# Designing an antibody against NusB

The target is the transcription antitermination protein NusB from Campylobacteraceae.

Target sequence: MATRHQARQAVVSLLYAYEMGTDSKEFLEEFLEDKKIRNERKTQVVETFNKILEKKDDIDNVFKQHLKDEDISKVGLVERSIIRLGIFEIKFADTDKAVVINEAIELAKELASDTSPRFVNAILDKVSK

Starting antibody Fv, with heavy (HC) and light (LC) chains each numbered sequentially: VH: QVELVQSGAEVKKPGESLKISCKGSGYSFDVYWIGWVRQAPGKGLEWMGEIYPGRSKTEYSPSFQGQVTISADKSISTAYLQWSSLKASDTAMYYCARGTYILPLFDYWGQGTLVTVSS VL: DIALTQPASVSGSPGQSITISCTGTSSDVGRRNYVSWYQQHPGKAPKLMIYEVSRRPSGVSNRFSGSKSGNTASLTISGLQAEDEADYYCSSYDSSLKALVFGGGTKLTVL

This is the structural model for those sequences.
Amino acid sequence: MATRHQARQAVVSLLYAYEMGTDSKEFLEEFLEDKKIRNERKTQVVETFNKILEKKDDIDNVFKQHLKDEDISKVGLVERSIIRLGIFEIKFADTDKAVVINEAIELAKELASDTSPRFVNAILDKVSK
Amino acid sequence: QVELVQSGAEVKKPGESLKISCKGSGYSFDVYWIGWVRQAPGKGLEWMGEIYPGRSKTEYSPSFQGQVTISADKSISTAYLQWSSLKASDTAMYYCARGTYILPLFDYWGQGTLVTVSS
Amino acid sequence: DIALTQPASVSGSPGQSITISCTGTSSDVGRRNYVSWYQQHPGKAPKLMIYEVSRRPSGVSNRFSGSKSGNTASLTISGLQAEDEADYYCSSYDSSLKALVFGGGTKLTVL
């Protein structure tokens, strides 16, 4: 079974793939299988991903409030995905903000650039419940 | 709550054009597929195709490719199914239905639009 | 021919359990866990009852359950009630056609 952290990694990866325009259901299914996201954990990952898409405009409005020029397109794609998951968890899931920020920092260390953990932390710290 | 409301019943003659509509409400229209499903009288369900309004991306069943046009106007949360020249064999109930981005399923359905084509 | 195979009809008495089969191929039912089941009462739109082979949407009774073995999926309705009388359709995604495929439908009669 995948860990909670691995589930978050999978959601971030799905958000990244979505931003890139990937809509091959075959590719997305193979991706989750390759990451060993199966059964109940797969259902949870897919449900979280779908909920984030449902709230996309609300999430991005919060995201923009904490950017100098309100332009998400200047943020790296992986960073966008991590921050969108983080905002979702703070605003729309009953997840403790400190947990969300710690997980987002770890995801940034694993998936993004050397400066990304600080950037992700700075944005998410400003998000209110 | 999620709702799909379709345009009213149509009585047409062969050769006429028709555009029927499906208006979605209670959800983010741009991020779900809208599919069209045909049900001929006394027959089963047939997938005709679907559109992802956020990208204006359409997919058609091989059986319906070139026979109908699927489109959407996301500014009014509405999807369309359109014929340029109706045939008597187009007589059927037509449903629109909402699909999620990843899973190939329809979780909410419109009430249906009955199209009758007779000479 | 790409339609999934279902029995034309099944029947049962109130309180009993019944099972409806849906047989496809290795390119659809047998390929992935993308089997769904829809209930359709006369004159009404279909309603999603089961997705991903065995998952129930919120609000669907746990009397409805789904399973799959090889190229055959099954819908089981336990504790049969009069309101279960309806047409039932399975569906699956066919990866080679990039198309959703429905079964022919099964009329359930509750005696």
């Amino acid at each position: 079974m995948a860990t909670r952290h691995q589930a978050r990694q999978a959601v971030v990866s799905l958000l990244y793939a979505y931003e890139m325009g990937t809509d091959s259901k075959e590719f997305l299914e193979e991706f989750l299988e390759d990451k060993k996201i199966r059964n109940e954990r797969k259902t949870q990952v897919v449900e979280t991903f779908n909920k984030i898409l449902e709230k996309k405009d609300d999430i991005d409005n919060v995201f923009k409030q904490h950017l100098k020029d309100e332009d998400i397109s200047k943020v790296g794609l992986v960073e966008r995905s991590i921050i969108r998951l983080g905002i979702f968890e703070i605003k729309f899931a009953d997840t403790d903000k400190a947990v969300v920020i710690n997980e987002a920092i770890e995801l940034a260390k694993e998936l993004a650039s050397d400066t990304s953990p600080r950037f992700v932390n700075a944005i998410l710290d400003k998000v209110s419940k | 709550q999620v709702e799909l409301v379709q345009s009213g019943a149509e009585v047409k003659k062969p050769g006429e054009s028709l555009k029927i509509s499906c208006k979605g409400s209670g959800y983010s229209f741009d991020v779900y597929w809208i599919g069209w499903v045909r049900q001929a009288p006394g027959k089963g369900l047939e997938w005709m195709g679907e559109i992802y309004p956020g990208r204006s991306k359409t997919e058609y069943s091989p059986s319906f490719q070139g026979q109908v046009t699927i489109s959407a106007d996301k500014s009014i949360s509405t999807a369309y199914l359109q014929w340029s020249s109706l045939k008597a064999s187009d007589t059927a109930m037509y449903y629109c239905a909402r699909g999620t981005y990843i899973l190939p399923l329809f979780d909410y359905w419109g009430q249906g639009t009955l199209v009758t084509v007779s000479s | 021919d790409i339609a999934l195979t279902q029995p034309a009809s099944v029947s049962g008495s109130p309180g009993q359990s019944i099972t409806i089969s849906c047989t496809g191929t290795s390119s659809d039912v047998g390929r992935r866990n993308y089997v769904s089941w829809y209930q359709q009462h006369p004159g009404k739109a279909p309603k999603l009852m089961i997705y991903e082979v065995s998952r129930r949407p919120s609000g669907v009774s746990n009397r409805f359950s789904g399973s799959k073995s090889g190229n055959t999926a099954s819908l089981t309705i336990s504790g049969l009630q009069a309101e279960d009388e309806a047409d039932y359709y399975c569906s699956s995604y066919d990866s080679s056609l990039k198309a959703l495929v429905f079964g022919g439908g099964t009329k359930l009669t509750v005696l």

All structures and binding outcomes here are computed predictions, not measurements.

## 1. What does HC P104D do?

The design becomes far less likely to bind, by the model. The proline, in CDR-H3, rests against target K25. Aspartate could in principle pair with that lysine, but the antibody can no longer be placed reliably, so no contacts explain the drop. The starting design remains the running best.

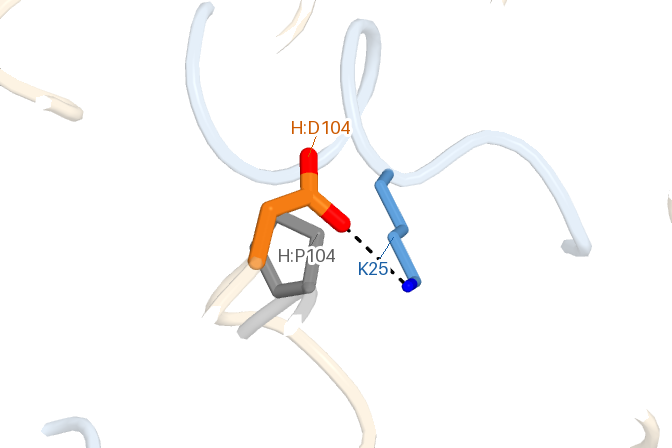
HC P104D beside target K25, with the old side chain gray, the new one orange and the target blue. Each close-up shows one of several predicted models, with close polar atoms joined by dashes; the text counts only contacts that most of the models share.

## 2. How does HC W33E fare?

By the model, binding is far less likely, and the substitution is dropped. This CDR-H1 tryptophan only grazes target K25, yet glutamate leaves no dependable bound arrangement. The large ring may help support the antibody's own loops.

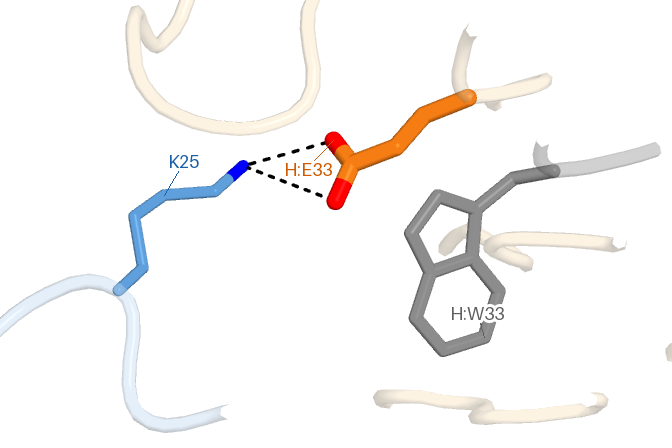
HC W33E beside target K25.

## 3. What happens with HC P104Y?

This design is more likely to bind, by the model, and becomes the running best. Tyrosine lies against target K25 as proline did, perhaps giving the lysine's carbon chain a broader surface. Nearby, HC T100 meets target N50 and HC Y101 gains a hydrogen bond to target D23, although HC K57 loses its salt bridge to that aspartate.

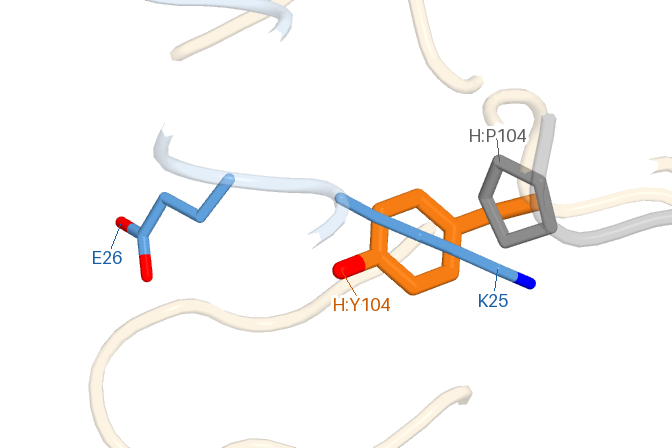
HC P104Y with target K25 and E26.

## 4. What does HC L103Q change?

The model finds binding more likely, so the substitution joins HC P104Y in the running best. Glutamine keeps this CDR-H3 position's backbone hydrogen bond to target K25 and its contact with target V46. Its amide adds a hydrogen bond to target N50, which leucine's side chain cannot make and which plausibly explains the gain.

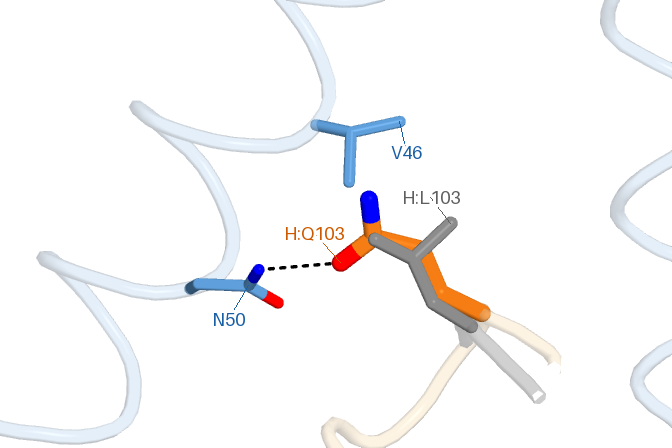
HC L103Q with target V46 and N50.

## 5. What about HC F106L?

It leaves the antibody less likely to bind, by the model, and is not kept. Neither residue touches the target consistently, so direct contacts do not explain the result. Phenylalanine may brace the base of CDR-H3.

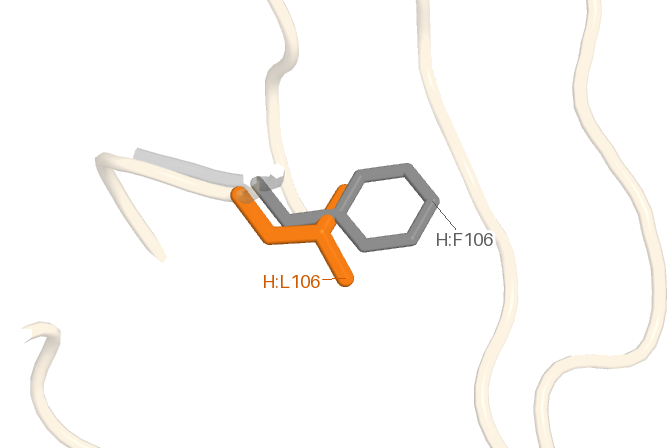
HC F106L, with no target residue close enough to draw.

## 6. How does HC Y32T turn out?

Binding becomes far less likely in the model, so tyrosine stays. From CDR-H1 it hydrogen-bonds to target E54, whereas the shorter threonine makes no lasting contact. HC S28 gains bonds to the target backbone, but these apparently cannot make up for losing tyrosine's reach and bulk.

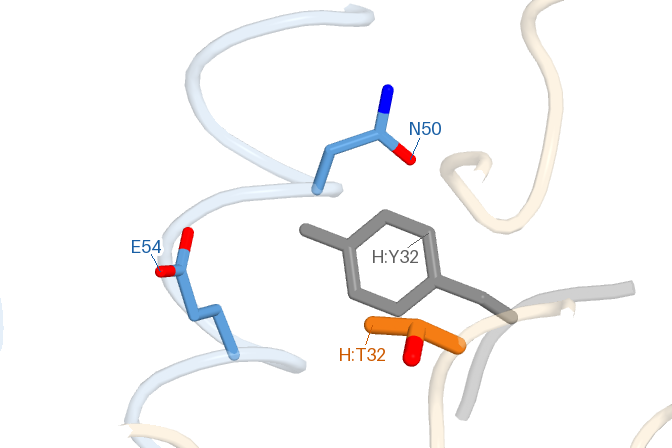
HC Y32T with target N50 and E54.

## 7. What follows from HC Y101D?

The model rates this design far less likely to bind, and it is set aside. The CDR-H3 tyrosine nestles among target Y18, D23, L28, F49 and L53 and hydrogen-bonds to the backbone of target T22 and D23. With aspartate, no reliable complex emerges. A small, charged side chain probably fills this largely hydrophobic patch poorly and may repel target D23.

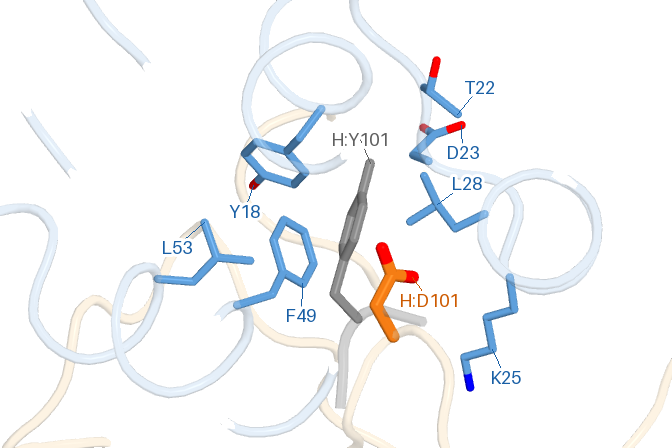
HC Y101D with target Y18, T22, D23, K25, L28, F49 and L53.

## 8. What does HC Y104D do?

By the model, the antibody is far less likely to bind, so the running best keeps tyrosine. At this stage the tyrosine both leans on target K25 and hydrogen-bonds to the backbone of target E26. Aspartate trades these for a salt bridge with the lysine. Together with trial 1, this suggests that packing matters more here than charge pairing, perhaps because acidic target E26 is so close.

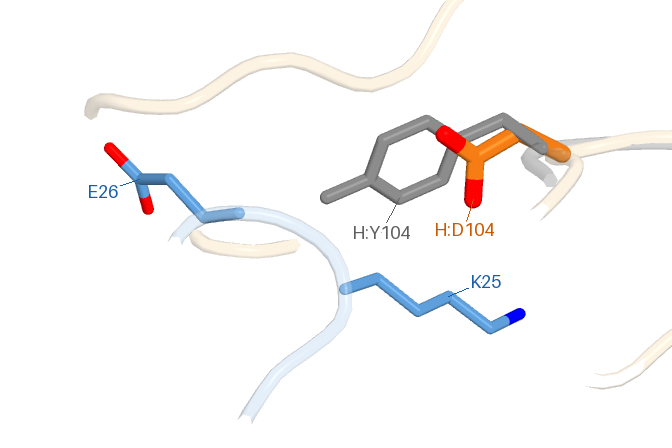
HC Y104D with target K25 and E26.

## 9. How does LC R55H fare?

The design is about as likely to bind as the running best, by the model, and arginine stays. Both residues hydrogen-bond from CDR-L2 to target T43, which may be why they are interchangeable. Histidine also presses against that threonine, to no evident benefit.

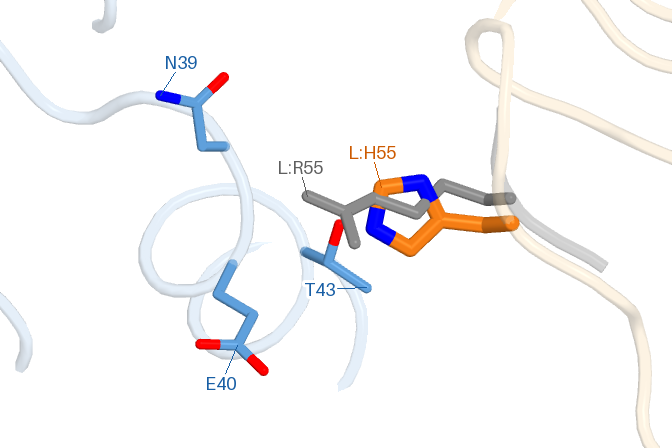
LC R55H with target N39, E40 and T43.

## 10. What happens with HC V31E?

The modelled likelihood of binding hardly moves, and valine is retained. Glutamate preserves this CDR-H1 position's contact with target L53, adding a hydrogen bond to target Y18 and a salt bridge with target K56. Losses elsewhere may offset these gains, including the bond from HC Y101 to the backbone of target T22.

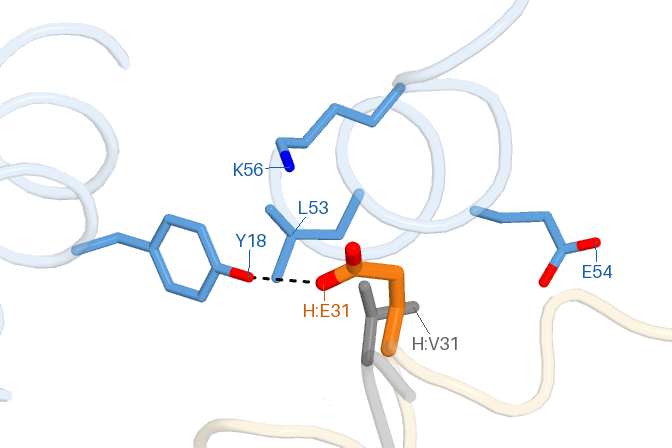
HC V31E with target Y18, L53, E54 and K56.

## 11. What about LC R31Y?

Binding is more likely, by the model, and the substitution enters the running best. The CDR-L1 arginine forms a salt bridge with target E30, while tyrosine lies against target E26 and hydrogen-bonds to it. Neighboring LC R32 gains a bond to the backbone of target E26 and also pairs with target E30, so the lost charge may be dispensable.

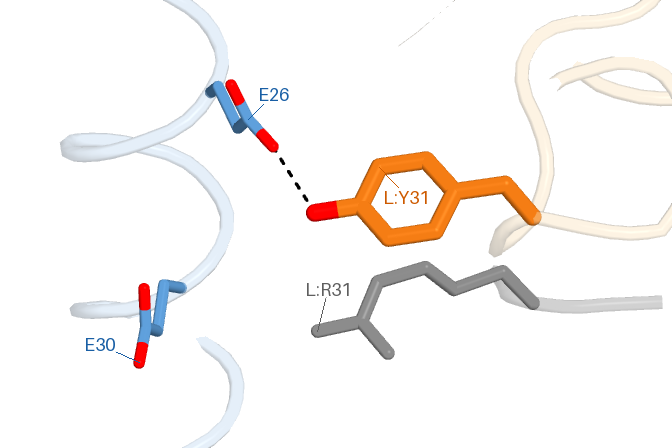
LC R31Y with target E26 and E30.

## 12. What does HC V31W change?

The antibody is far less likely to bind in the model, so valine stays. Tryptophan gives up valine's contact with target L53, instead touching target K56 and hydrogen-bonding to target D57. Valine and glutamate both reach the leucine, which suggests that the bulky ring cannot fit against it.

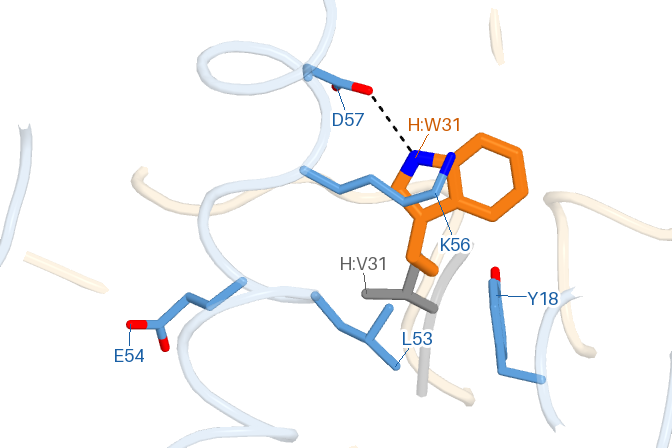
HC V31W with target Y18, L53, E54, K56 and D57.

## 13. How does HC Q103L turn out?

Restoring leucine makes binding less likely, by the model, and the running best keeps glutamine. The contacts with target K25 and V46 survive, but the hydrogen bond to target N50 disappears, as does a salt bridge between HC E50 and target K25. This mirrors trial 4 and supports the inference that the amide is useful here.

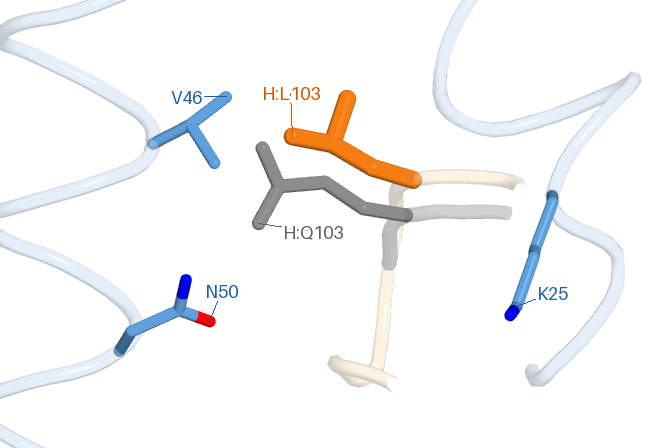
HC Q103L with target K25, V46 and N50.

## 14. What follows from LC R32K?

The model finds binding about equally likely, and arginine is retained. Lysine maintains this CDR-L1 position's salt bridge with target E30, but loses the packing against it and the bond to the backbone of target E26. The positive charge seems to be what counts.

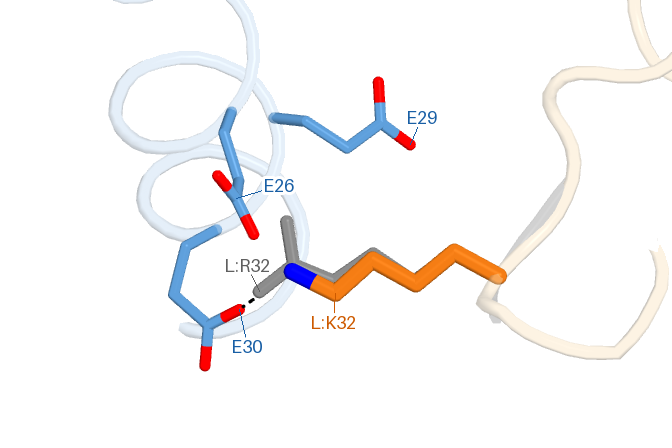
LC R32K with target E26, E29 and E30.

## The resulting design

The overall best is HC L103Q + HC P104Y + LC R31Y. By the model, it is far more likely to bind than the starting antibody, and its interface is predicted with confidence.

Final sequences: VH: QVELVQSGAEVKKPGESLKISCKGSGYSFDVYWIGWVRQAPGKGLEWMGEIYPGRSKTEYSPSFQGQVTISADKSISTAYLQWSSLKASDTAMYYCARGTYIQYLFDYWGQGTLVTVSS VL: DIALTQPASVSGSPGQSITISCTGTSSDVGYRNYVSWYQQHPGKAPKLMIYEVSRRPSGVSNRFSGSKSGNTASLTISGLQAEDEADYYCSSYDSSLKALVFGGGTKLTVL

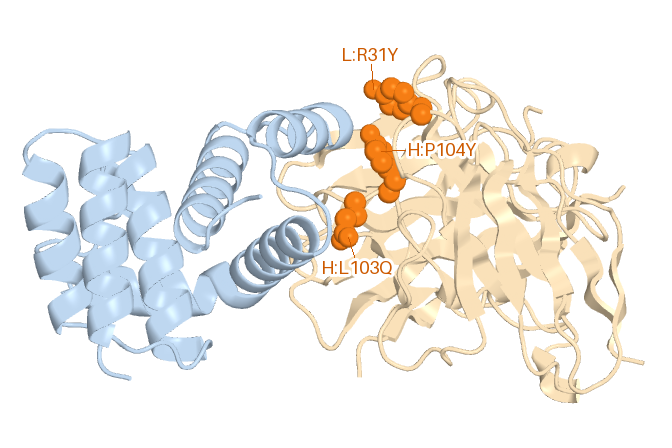
The whole complex, with the target pale blue, the antibody pale orange and the side chains that differ from the start as orange spheres.

## What NusB wants from a binder

The predictions favor an interface centered on CDR-H3. An aromatic HC Y101 and a hydrophobic HC I102 together cover target L14, Y18, L28, V46, F49 and L53. Beside them, the model prefers uncharged side chains that both pack and hydrogen-bond: HC Q103 for target V46 and N50, and HC Y104 for target K25 and E26.

Around that core, the predictions favor tyrosines at HC 32 and LC 31, reaching target E54 and E26 respectively. Other positions allow a choice: valine or glutamate at HC 31 against target L53, arginine or lysine at LC 32 opposite target E30, and arginine or histidine at LC 55 beside target T43.

The predictions argue against aspartate at HC 101 or 104, glutamate at HC 33, threonine at HC 32 and tryptophan at HC 31. A new salt bridge alone does not ensure a predicted gain, and the rings of HC W33 and HC F106 appear worth keeping despite little or no direct contact with the target.